# Tuning an antibody against peptidyl-tRNA hydrolase

Our target was peptidyl-tRNA hydrolase, the enzyme that frees tRNA from unfinished peptides. The site combined helices, bearing both charged and hydrophobic side chains, with several neighbouring loops.

Here is the target sequence: MYKQVIVVRTDLGMSSGKIAAQVAHASIQAWKNSRDTARKTWEREGSKKVVLGIGSEEMLLAVHEKAKKAHLPAALVKDAGATEVAPGTLTCVAIGPAAEEDVDKITRHLPLLD

And here is the starting antibody Fv: VH: QVQLQQSRAELARPGASVKMSCKASGYTDTNDHTQWVKQRPGQALEWIGYIDIDTGINKNNQKFKDKATLTADKSSSTAYMQLSSLTSDDSAVYYCARRYGLNAYWGQGTTLTVSS VL: DIVLTQSPAILSVTPGDSVSLSCRASQSVYKNLHWYQQRSHESPRLLITYASKRASGIPSRFSGNGSGTDFTLNINSVETEDFGMYFCQQSKNGTATFGGGTKLEIK

The predicted pose of the binder on its target:
């Protein structure tokens, strides 16, 4: 099974609408960074997405580095300066689409976003 | 289940340094963040800092920047904390902890006694 | 710096009573507030994470609520094993500040 995981900063006070926009942006960017075979497999299986929370910029960066080291498709998202957070703020990381086992090794310790 | 094993109790003199360890066992291949916490007798918990064992990314409480140095050994899944220039105020129990999902795992604590 | 203020400092109750413990943050921590129990001579034990989510194996008599600056831990029908210290902890921006604690003791 293939999935995509989006890890979102919970310490920024983003509204649900802002979170949704950041997640959507991250999802597209990680998809663009993936192989065509992974995209097609993920889409055929229903494009499973999981959204998780993380408590700091430093922890978010560590997740992104682990995804890159594992050669997984990933995208680190900066906010362009919308009203809720300062310009250039790192808000989320998307990982995948990739095999669930590979993504889980990096993200399974993180809780679902509330 | 993750288990955190901390090193033995330490007795030290003022001005010395000690190095404590926290080794993780069980299934922990993706969870490398280890927190360090101080608790003096009858007092609240005080955060020292954390380290990601795999990447070396860390953050500390400013209060402890000249007191505590966090290091790690990835191959053994072990975090280390060195306390320097010890004083009697450093006498405490020191805990390590890790989060996993909605859970937290705590070591048994290492007691440090600093006496002249 | 974020300061967490817990009240009351001591709460004396009879088993079977229901109680609420308060934690107030000096600035918003959103939902990044966690509750720990520490029994005498034991390591801390996570009860509630992210204001309202119970950790695995925590009895349903424990619940949490709040966001921003004001948070509550509820214990419905206190049992004898519940006596001990309770700490709140914030995790905003990767920091970990603890409150001073509430001692739950038998009346």
């Amino acid at each position: 099974m293939y999935k995509q995981v989006i890890v979102v900063r919970t310490d920024l006070g983003m509204s649900s609408g802002k979170i949704a926009a950041q997640v959507a942006h991250a999802s597209i960017q990680a998809w663009k960074n993936s192989r065509d075979t992974a995209r097609k497999t993920w889409e055929r299986e229903g494009s499973k997405k999981v959204v998780l929370g993380i408590g700091s910029e430093e922890m978010l960066l560590a997740v992104h580095e682990k995804a890159k080291k594992a050669h997984l498709p990933a995208a680190l998202v900066k906010d362009a300066g919308a009203t809720e957070v300062a310009p250039g703020t790192l808000t989320c990381v998307a990982i995948g689409p990739a095999a669930e086992e590979d993504v889980d090794k990096i993200t399974r310790h993180l809780p679902l976003l509330d | 289940q993750v288990q955190l094993q901390q090193s033995r109790a330490e007795l030290a003199r003022p001005g010395a340094s000690v190095k404590m360890s926290c080794k993780a066992s069980g299934y922990t291949d993706t969870n490398d963040h280890t927190q360090w916490v101080k608790q003096r007798p009858g007092q609240a918990l005080e955060w020292i800092g954390y380290i990601d064992i795999d990447t070396g990314i860390n953050k500390n409480n400013q209060k402890f920047k000249d007191k505590a140095t966090l290091t790690a050994d990835k191959s053994s899944s072990t975090a280390y904390m060195q306390l320097s220039s010890l004083t009697s105020d450093d006498s405490a129990v020191y805990y390590c902890a890790r989060r996993y999902g909605l859970n937290a795992y705590w070591g048994q604590g290492t007691t440090l006694t600093v006496s002249s | 710096d974020i300061v967490l203020t817990q009240s009351p400092a001591i709460l004396s109750v009879t088993p079977g009573d229901s109680v609420s413990l308060s934690c107030r943050a000096s600035q918003s921590v959103y939902k990044n507030l966690h509750w720990y129990q520490q029994r005498s001579h034991e390591s801390p034990r996570l009860l509630i994470t992210y204001a309202s989510k119970r950790a695995s194996g925590i009895p349903s008599r424990f619940s949490g609520n709040g966001s921003g600056t004001d948070f509550t831990l509820n214990i419905n029908s206190v049992e004898t094993e519940d006596f001990g210290m309770y700490f709140c902890q914030q995790s905003k921006n990767g920091t970990a500040t603890f409150g001073g604690g509430t001692k739950l003791e038998i009346k």

I number residues sequentially along each chain, not by an antibody scheme. Every structure and outcome you'll meet came from a prediction model, with nothing measured at the bench. In each round, a script mutated the best design so far, which I'll call the reference.

## Round 1

We began with heavy-chain Gly101 to Lys, and my guess, from the prediction, was that it strengthened binding. Glycine had made a backbone-to-backbone hydrogen bond with target His109. Lysine kept it and added a bond to the backbone of target Arg108, probably anchoring CDR-H3 more firmly on that loop. This became the reference.

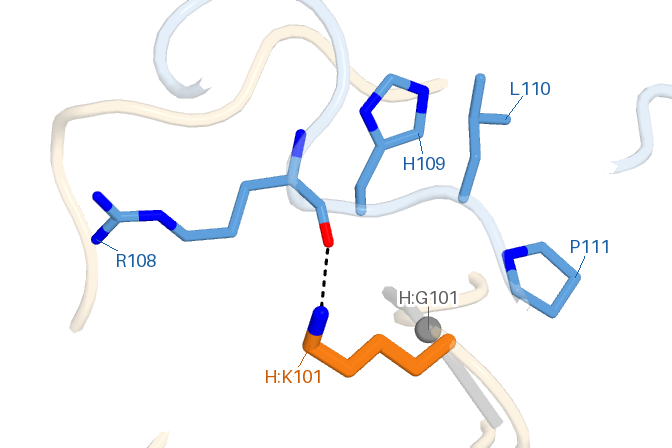
Heavy-chain Gly101 to Lys beside target Arg108 and His109, with the old side chain gray, the new one orange and target residues blue. Only one of the repeated predictions is pictured each time, with dashes for its possible hydrogen bonds; some don't hold up in repeat predictions, and the text doesn't count them.

## Round 2

Next came heavy-chain Tyr100 to Asp with light-chain Tyr30 to Phe. On this prediction, binding would be weaker, so we kept the reference. Phenylalanine still lay against target Asp11, Leu12 and Gly13. But where Tyr100 had covered target Arg108 and His109, the short aspartate only grazed His109. I suspected that lost packing, which a new contact between heavy-chain Asn31 and the same histidine apparently couldn't offset.

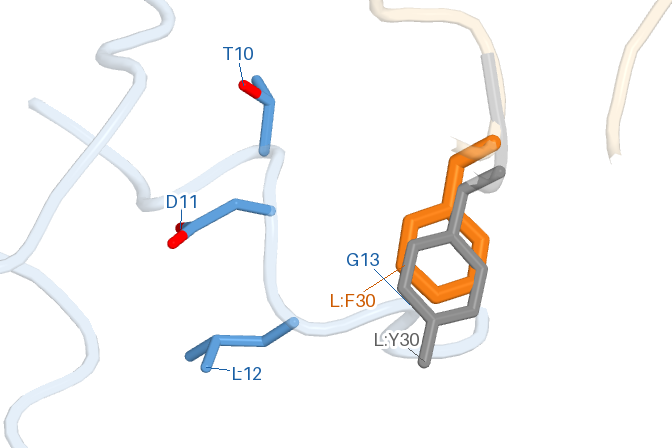
Light-chain Tyr30 to Phe beside target Asp11, Leu12 and Gly13.

## Round 3

Heavy-chain Thr30 to Leu, heavy-chain Tyr100 to Met and light-chain Gly94 to Val: predicted binding fell far below the reference. The model couldn't place the antibody reliably. Thr30 and Tyr100 had both rested on target Arg108, while Gly94 had bonded backbone to backbone with target Gly55. Valine can strain a turn that suits glycine, but I couldn't single out any mutation.

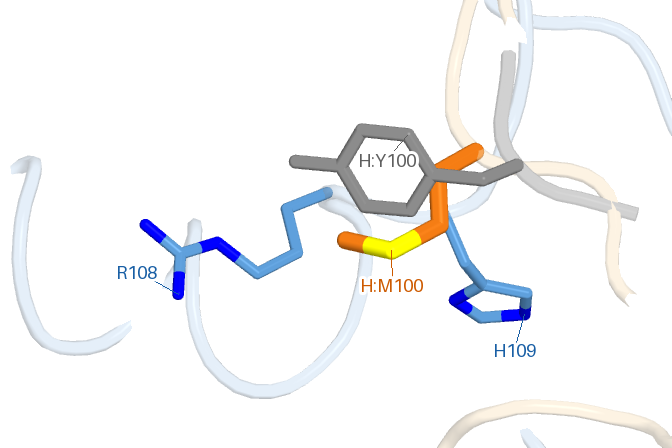
Heavy-chain Tyr100 to Met beside target Arg108 and His109.

## Round 4

With heavy-chain Tyr50 to Arg, Asp52 to Tyr and Lys101 to Arg, the complex was expected to be far less stable. No dependable pose emerged. The mutations replaced a ring lying on target Met59, the salt-bridge partner of target Lys66, and the lysine holding the target's Arg108 backbone. Any of those could have mattered.

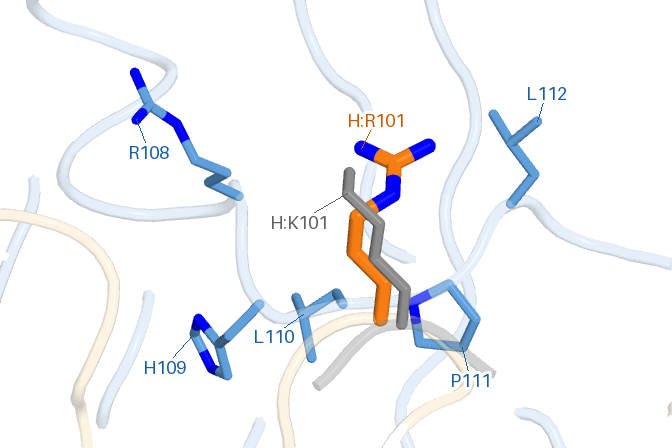
Heavy-chain Lys101 to Arg beside target Arg108, His109 and Pro111.

## Round 5

For heavy-chain Tyr50 to Trp and Lys101 to His, the computed verdict was weaker binding, and we dropped both. Yet tryptophan extended the packing from target Met59 to Glu58, and histidine kept lysine's hydrogen bonds while leaning on target His109. The contacts didn't explain the loss.

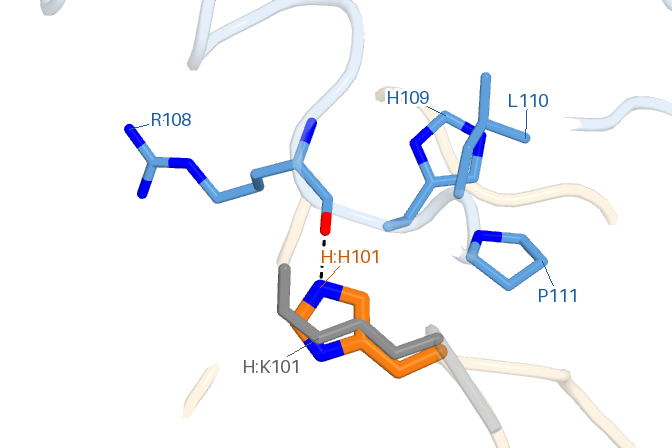
Heavy-chain Lys101 to His beside target Arg108 and His109.

## Round 6

Heavy-chain Ile57 to Ser, heavy-chain Tyr100 to Trp and light-chain Tyr50 to Trp would, on this prediction, weaken binding. Both tryptophans kept the old contacts, and the light-chain one also reached target Thr10. Serine, however, lost isoleucine's hold on target Ala62. Heavy-chain Tyr50 also left target Met59, and light-chain Gly94 lost its bond to target Gly55. Larger rings perhaps couldn't compensate for a looser grip around the helix. The reference stayed.

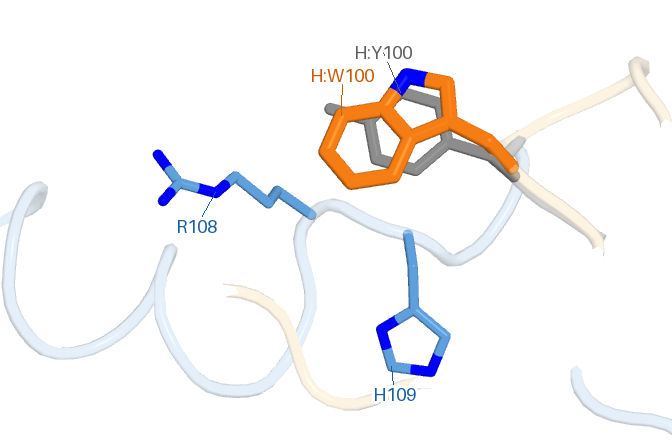
Heavy-chain Tyr100 to Trp beside target Arg108 and His109.

## Round 7

Light-chain Tyr30 to Phe, this time alone: predicted binding was about level with the reference, which we kept. Either ring covered target Asp11, Leu12 and Gly13, so the hydroxyl seemed dispensable. That pointed to heavy-chain Tyr100 to Asp as the likely trouble in round 2.

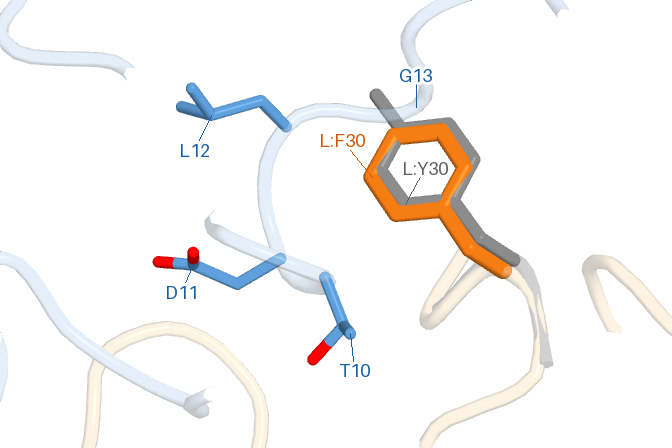
Light-chain Tyr30 to Phe beside the target loop from Thr10 to Gly13.

## Round 8

Assuming the binder acquired heavy-chain Asp52 to Asn and Lys101 to Arg, the modelled complex would be far less stable. The pose became uncertain. Asparagine resembles aspartate in shape but lacks the charge for a salt bridge with target Lys66, a tempting explanation. But arginine at 101 had also appeared in round 4, so both mutations remained suspects.

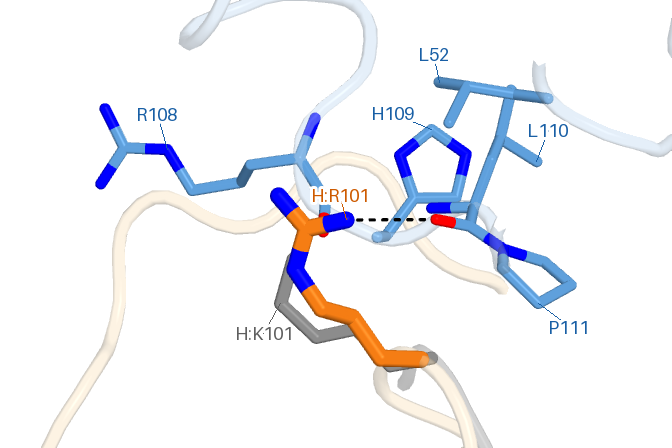
Heavy-chain Lys101 to Arg beside the target loop from Arg108 to Pro111.

## Round 9

My reading of the prediction was that heavy-chain Asp54 to Gly with light-chain Tyr50 to Phe left binding about unchanged. Glycine gave up aspartate's packing against target Lys66, while phenylalanine stayed on target Pro111, as aromatic rings readily do. Neither the aspartate side chain nor the hydroxyl looked essential here. We carried neither mutation forward.

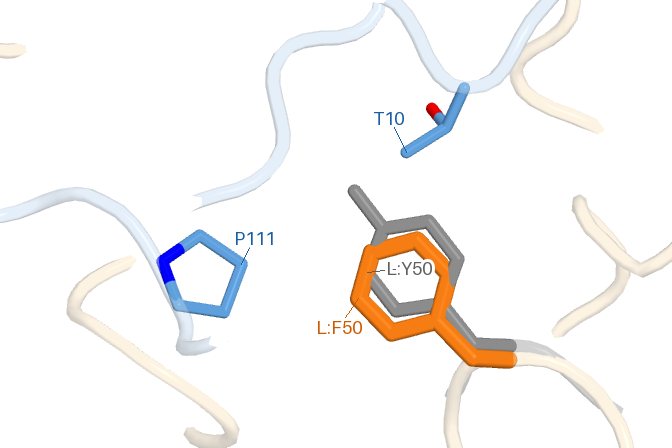
Light-chain Tyr50 to Phe beside target Thr10 and Pro111.

## Round 10

Then came heavy-chain Asp29 to His with light-chain Gly94 to Lys, predicted to make binding far weaker. The model settled on no clear pose. Asp29 had only brushed target Lys105 and Arg108, although its negative charge suited them. Gly94 had held the backbone of target Gly55, and a long side chain might have disturbed that fit.

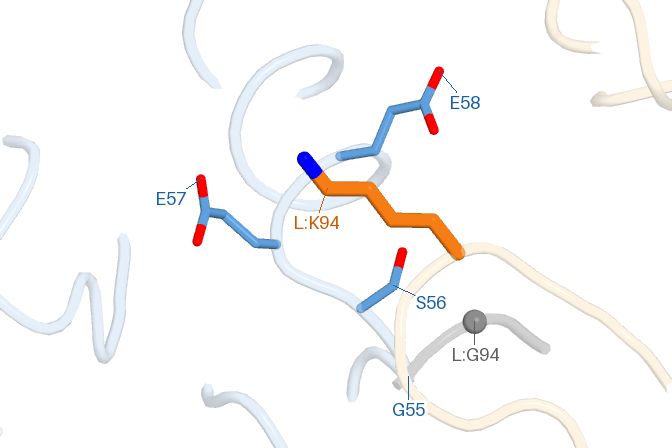
Light-chain Gly94 to Lys beside target Gly55, Ser56 and Glu58.

## Round 11

Heavy-chain Asp29 to Phe, by itself: computed binding dropped far below the reference. This single mutation left no trustworthy pose, though aspartate had hardly touched the target. Its charge may have complemented target Lys105 and Arg108 from a distance, or it may have helped shape CDR-H1. A lightly contacting residue wasn't necessarily free to change.

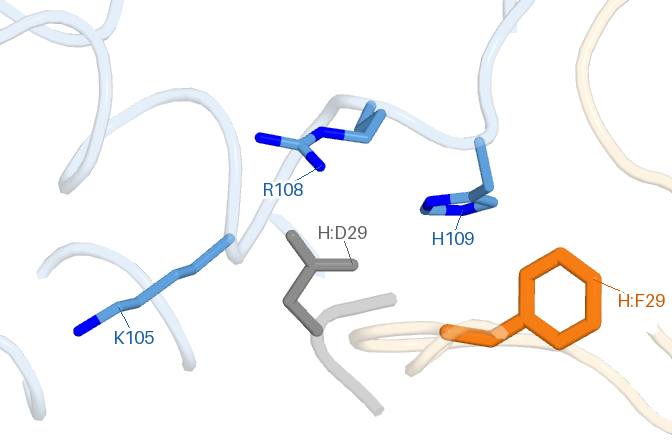
Heavy-chain Asp29 to Phe, overlaid on the reference's pose, beside target Lys105, Arg108 and His109.

## Round 12

Given heavy-chain Thr55 to Trp, Tyr100 to Glu and Lys101 to Gln, the complex was expected to be far less stable. The antibody found no convincing placement. Thr55 had sat against target Lys66, where tryptophan might be crowded, and the other mutations altered CDR-H3's grip on target Arg108 and His109. I couldn't separate those effects.

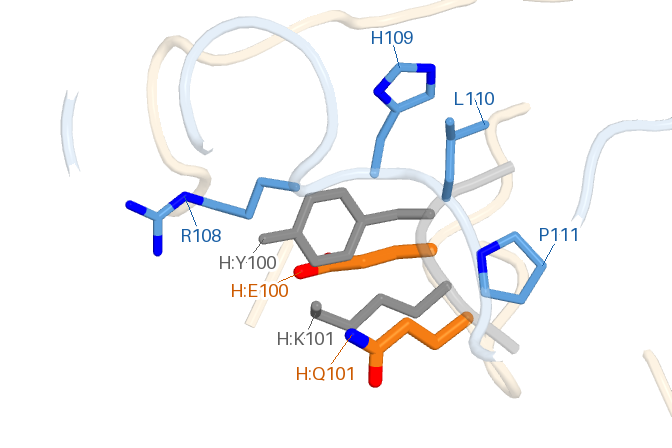
Heavy-chain Tyr100 to Glu and Lys101 to Gln beside target Arg108 and His109.

## Round 13

For heavy-chain Lys101 to Gly, light-chain Tyr30 to Phe and light-chain Asn32 to Leu, my guess from the model was weaker binding. Phenylalanine kept its packing, but glycine surrendered the bond to target Arg108 gained in round 1. Leucine traded asparagine's hydrogen bonds with target Thr10 for packing on Thr10 and Asp11. The lost polar contacts seemed the likely cost, and the reference stood.

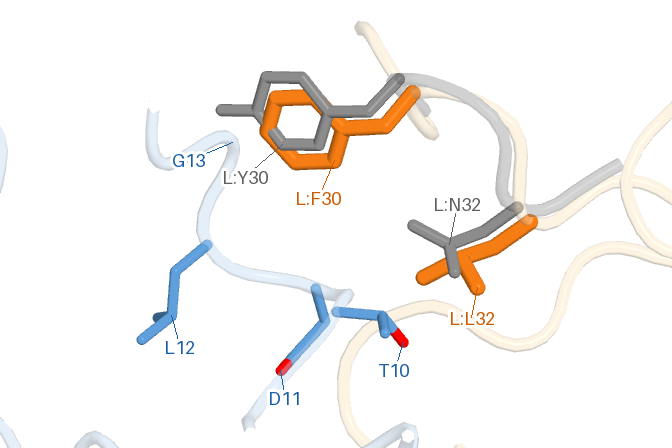
Light-chain Tyr30 to Phe and Asn32 to Leu beside target Thr10 through Gly13.

## Round 14

On the next prediction, heavy-chain Thr30 to Gln, heavy-chain Asn31 to Ser and light-chain Tyr30 to Trp would make binding stronger. Glutamine lost threonine's contact with target Arg108, and tryptophan covered the same loop as tyrosine. Ser31 kept the hydrogen bonds to target Lys105 and His109, and bonded through its backbone to Lys66, where asparagine had only packed.

Elsewhere, heavy-chain Tyr50 gained a hydrogen bond to target Glu58, heavy-chain Ile57 reached target Leu61, and light-chain Asn93 paired backbones with target Asp11. Perhaps the whole antibody sat more snugly. All three mutations entered the reference, with the credit undivided.

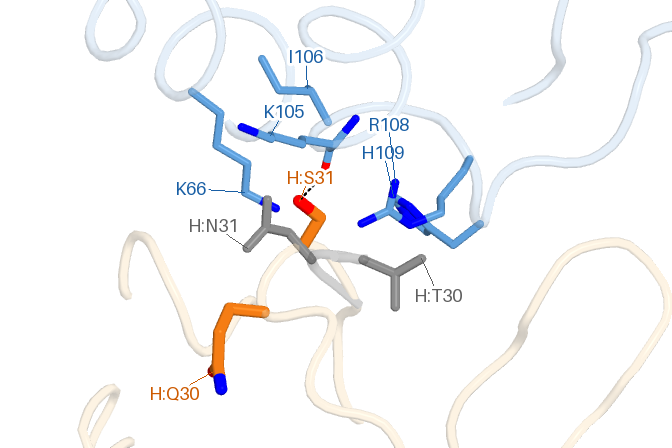
Heavy-chain Thr30 to Gln and Asn31 to Ser beside target Lys66, Lys105, Arg108 and His109.

## Round 15

Heavy-chain Tyr27 to Phe, Asp29 to Phe and Tyr50 to Arg: predicted binding was down sharply. No reliable pose remained. Tyr27 had made no lasting contact, but Asp29 had by now formed a salt bridge with target Arg108. Tyr50 had bonded to target Ser56 and Glu58 while covering Met59. Given round 11, phenylalanine at 29 might have been enough to do this.

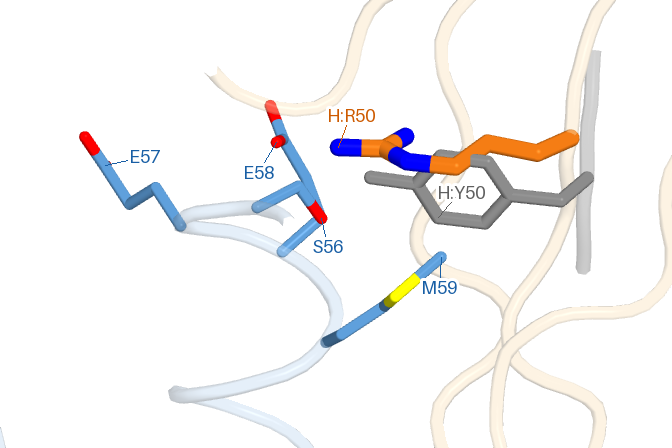
Heavy-chain Tyr50 to Arg, overlaid on the reference's pose, beside target Ser56, Glu58 and Met59.

## Round 16

Once the binder acquired heavy-chain His33 to Phe and Asn58 to Lys, the modelled complex was more stable. Histidine had touched only target Met59, whereas phenylalanine spread across Glu58, Met59 and Ala62, plausibly a better match for that partly hydrophobic helix face. Lysine, like asparagine, only skimmed target Glu58, though its charge could have helped. Heavy-chain Gln30 picked up target Lys105, while heavy-chain Asp52 left target Ala62. Both mutations joined the reference.

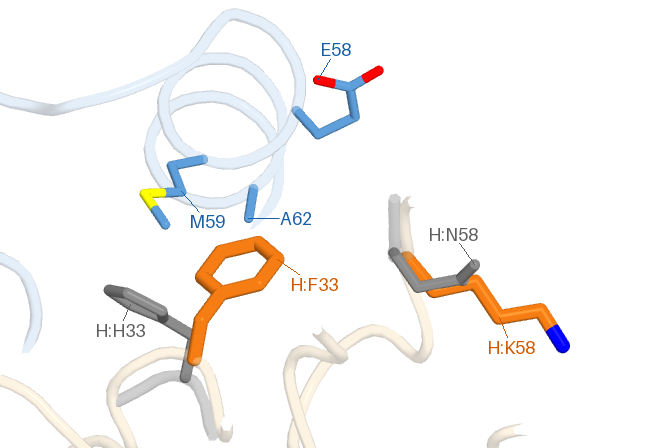
Heavy-chain His33 to Phe and Asn58 to Lys beside target Glu58, Met59 and Ala62.

## Round 17

I took the prediction for heavy-chain Asp29 to Met with Thr55 to Ser to mean weaker binding. Methionine reached target His109 but removed the negative charge near Lys105. Serine, lacking threonine's methyl group, lost the packing on target Glu65 and Lys66, and heavy-chain Phe33 slipped off target Glu58. Either mutation could have been responsible, and we kept neither.

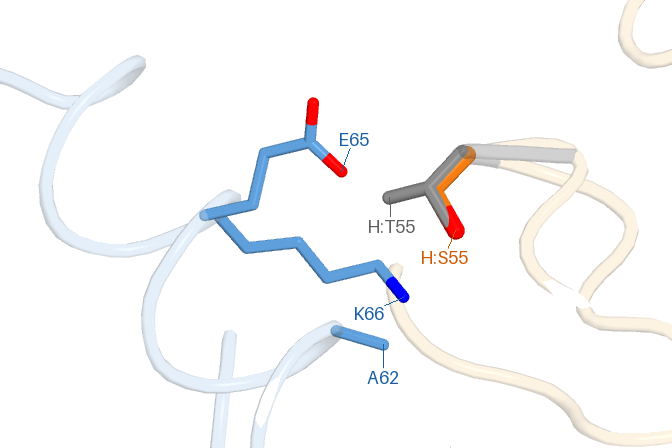
Heavy-chain Thr55 to Ser beside target Ala62, Glu65 and Lys66.

## Round 18

Light-chain Trp30 to Phe would, on this prediction, make binding about the same, so tryptophan stayed. Both rings rested on target Leu12 and Gly13. Heavy-chain Ser31 and light-chain Asn93 gained hydrogen bonds, while heavy-chain Gln30 lost target Lys105. Together with round 7, this suggested that ring size mattered little here.

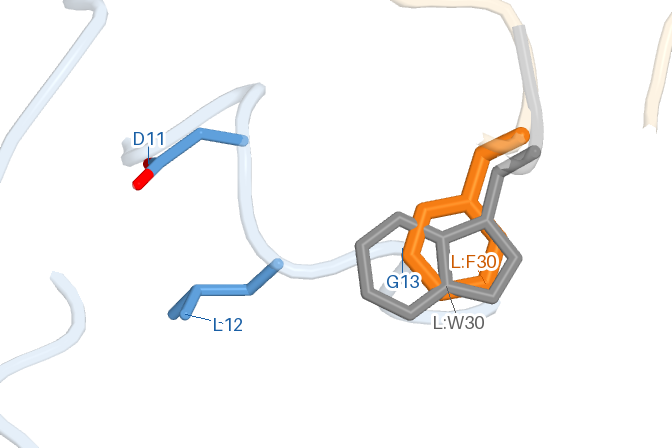
Light-chain Trp30 to Phe beside target Asp11, Leu12 and Gly13.

## What this target wants

The best design came from round 16, with a confidently modelled interface and far stronger predicted binding than the start. It carried heavy-chain Gln30, Ser31, Phe33, Lys58 and Lys101, plus light-chain Trp30.

Here is its sequence: VH: QVQLQQSRAELARPGASVKMSCKASGYTDQSDFTQWVKQRPGQALEWIGYIDIDTGIKKNNQKFKDKATLTADKSSSTAYMQLSSLTSDDSAVYYCARRYKLNAYWGQGTTLTVSS VL: DIVLTQSPAILSVTPGDSVSLSCRASQSVWKNLHWYQQRSHESPRLLITYASKRASGIPSRFSGNGSGTDFTLNINSVETEDFGMYFCQQSKNGTATFGGGTKLEIK

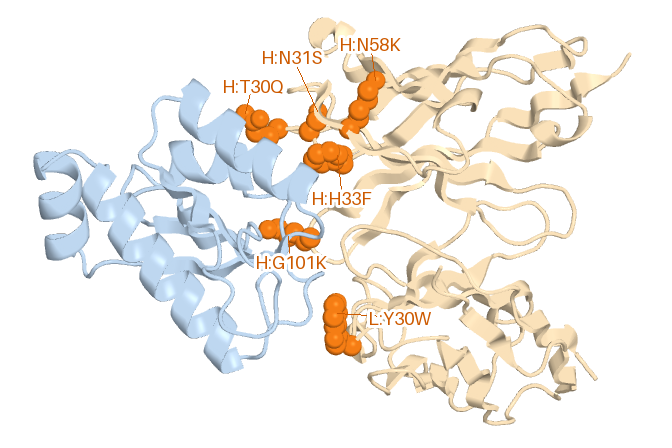
The final complex, with the target pale blue, the binder pale orange and side chains that differ from the start as orange spheres.

So what did the predictions favor? On the target helix from Glu58 to Lys66, they favored aromatic and branched side chains: heavy-chain Phe33, Tyr50, Thr55 and Ile57, with heavy-chain Asp52 pairing with target Lys66. Around target Arg108 and His109, they favored heavy-chain Tyr100 for packing, Lys101 for hydrogen bonds to the backbone, and Asp29 nearby. Lys101 was the only gain traced to a single mutation.

On the target loop from Thr10 to Gly13, they accepted any of the aromatics tried at light-chain 30, alongside a hydrogen-bonding Asn32 and backbone bonds from Asn93 and Gly94.

Above all, they argued against phenylalanine at heavy-chain 29. With less certainty, since these mutations came in combinations, I would also avoid removing the charge at heavy-chain 52, putting an acid at heavy-chain 100, replacing heavy-chain Lys101, or adding bulk at light-chain 94.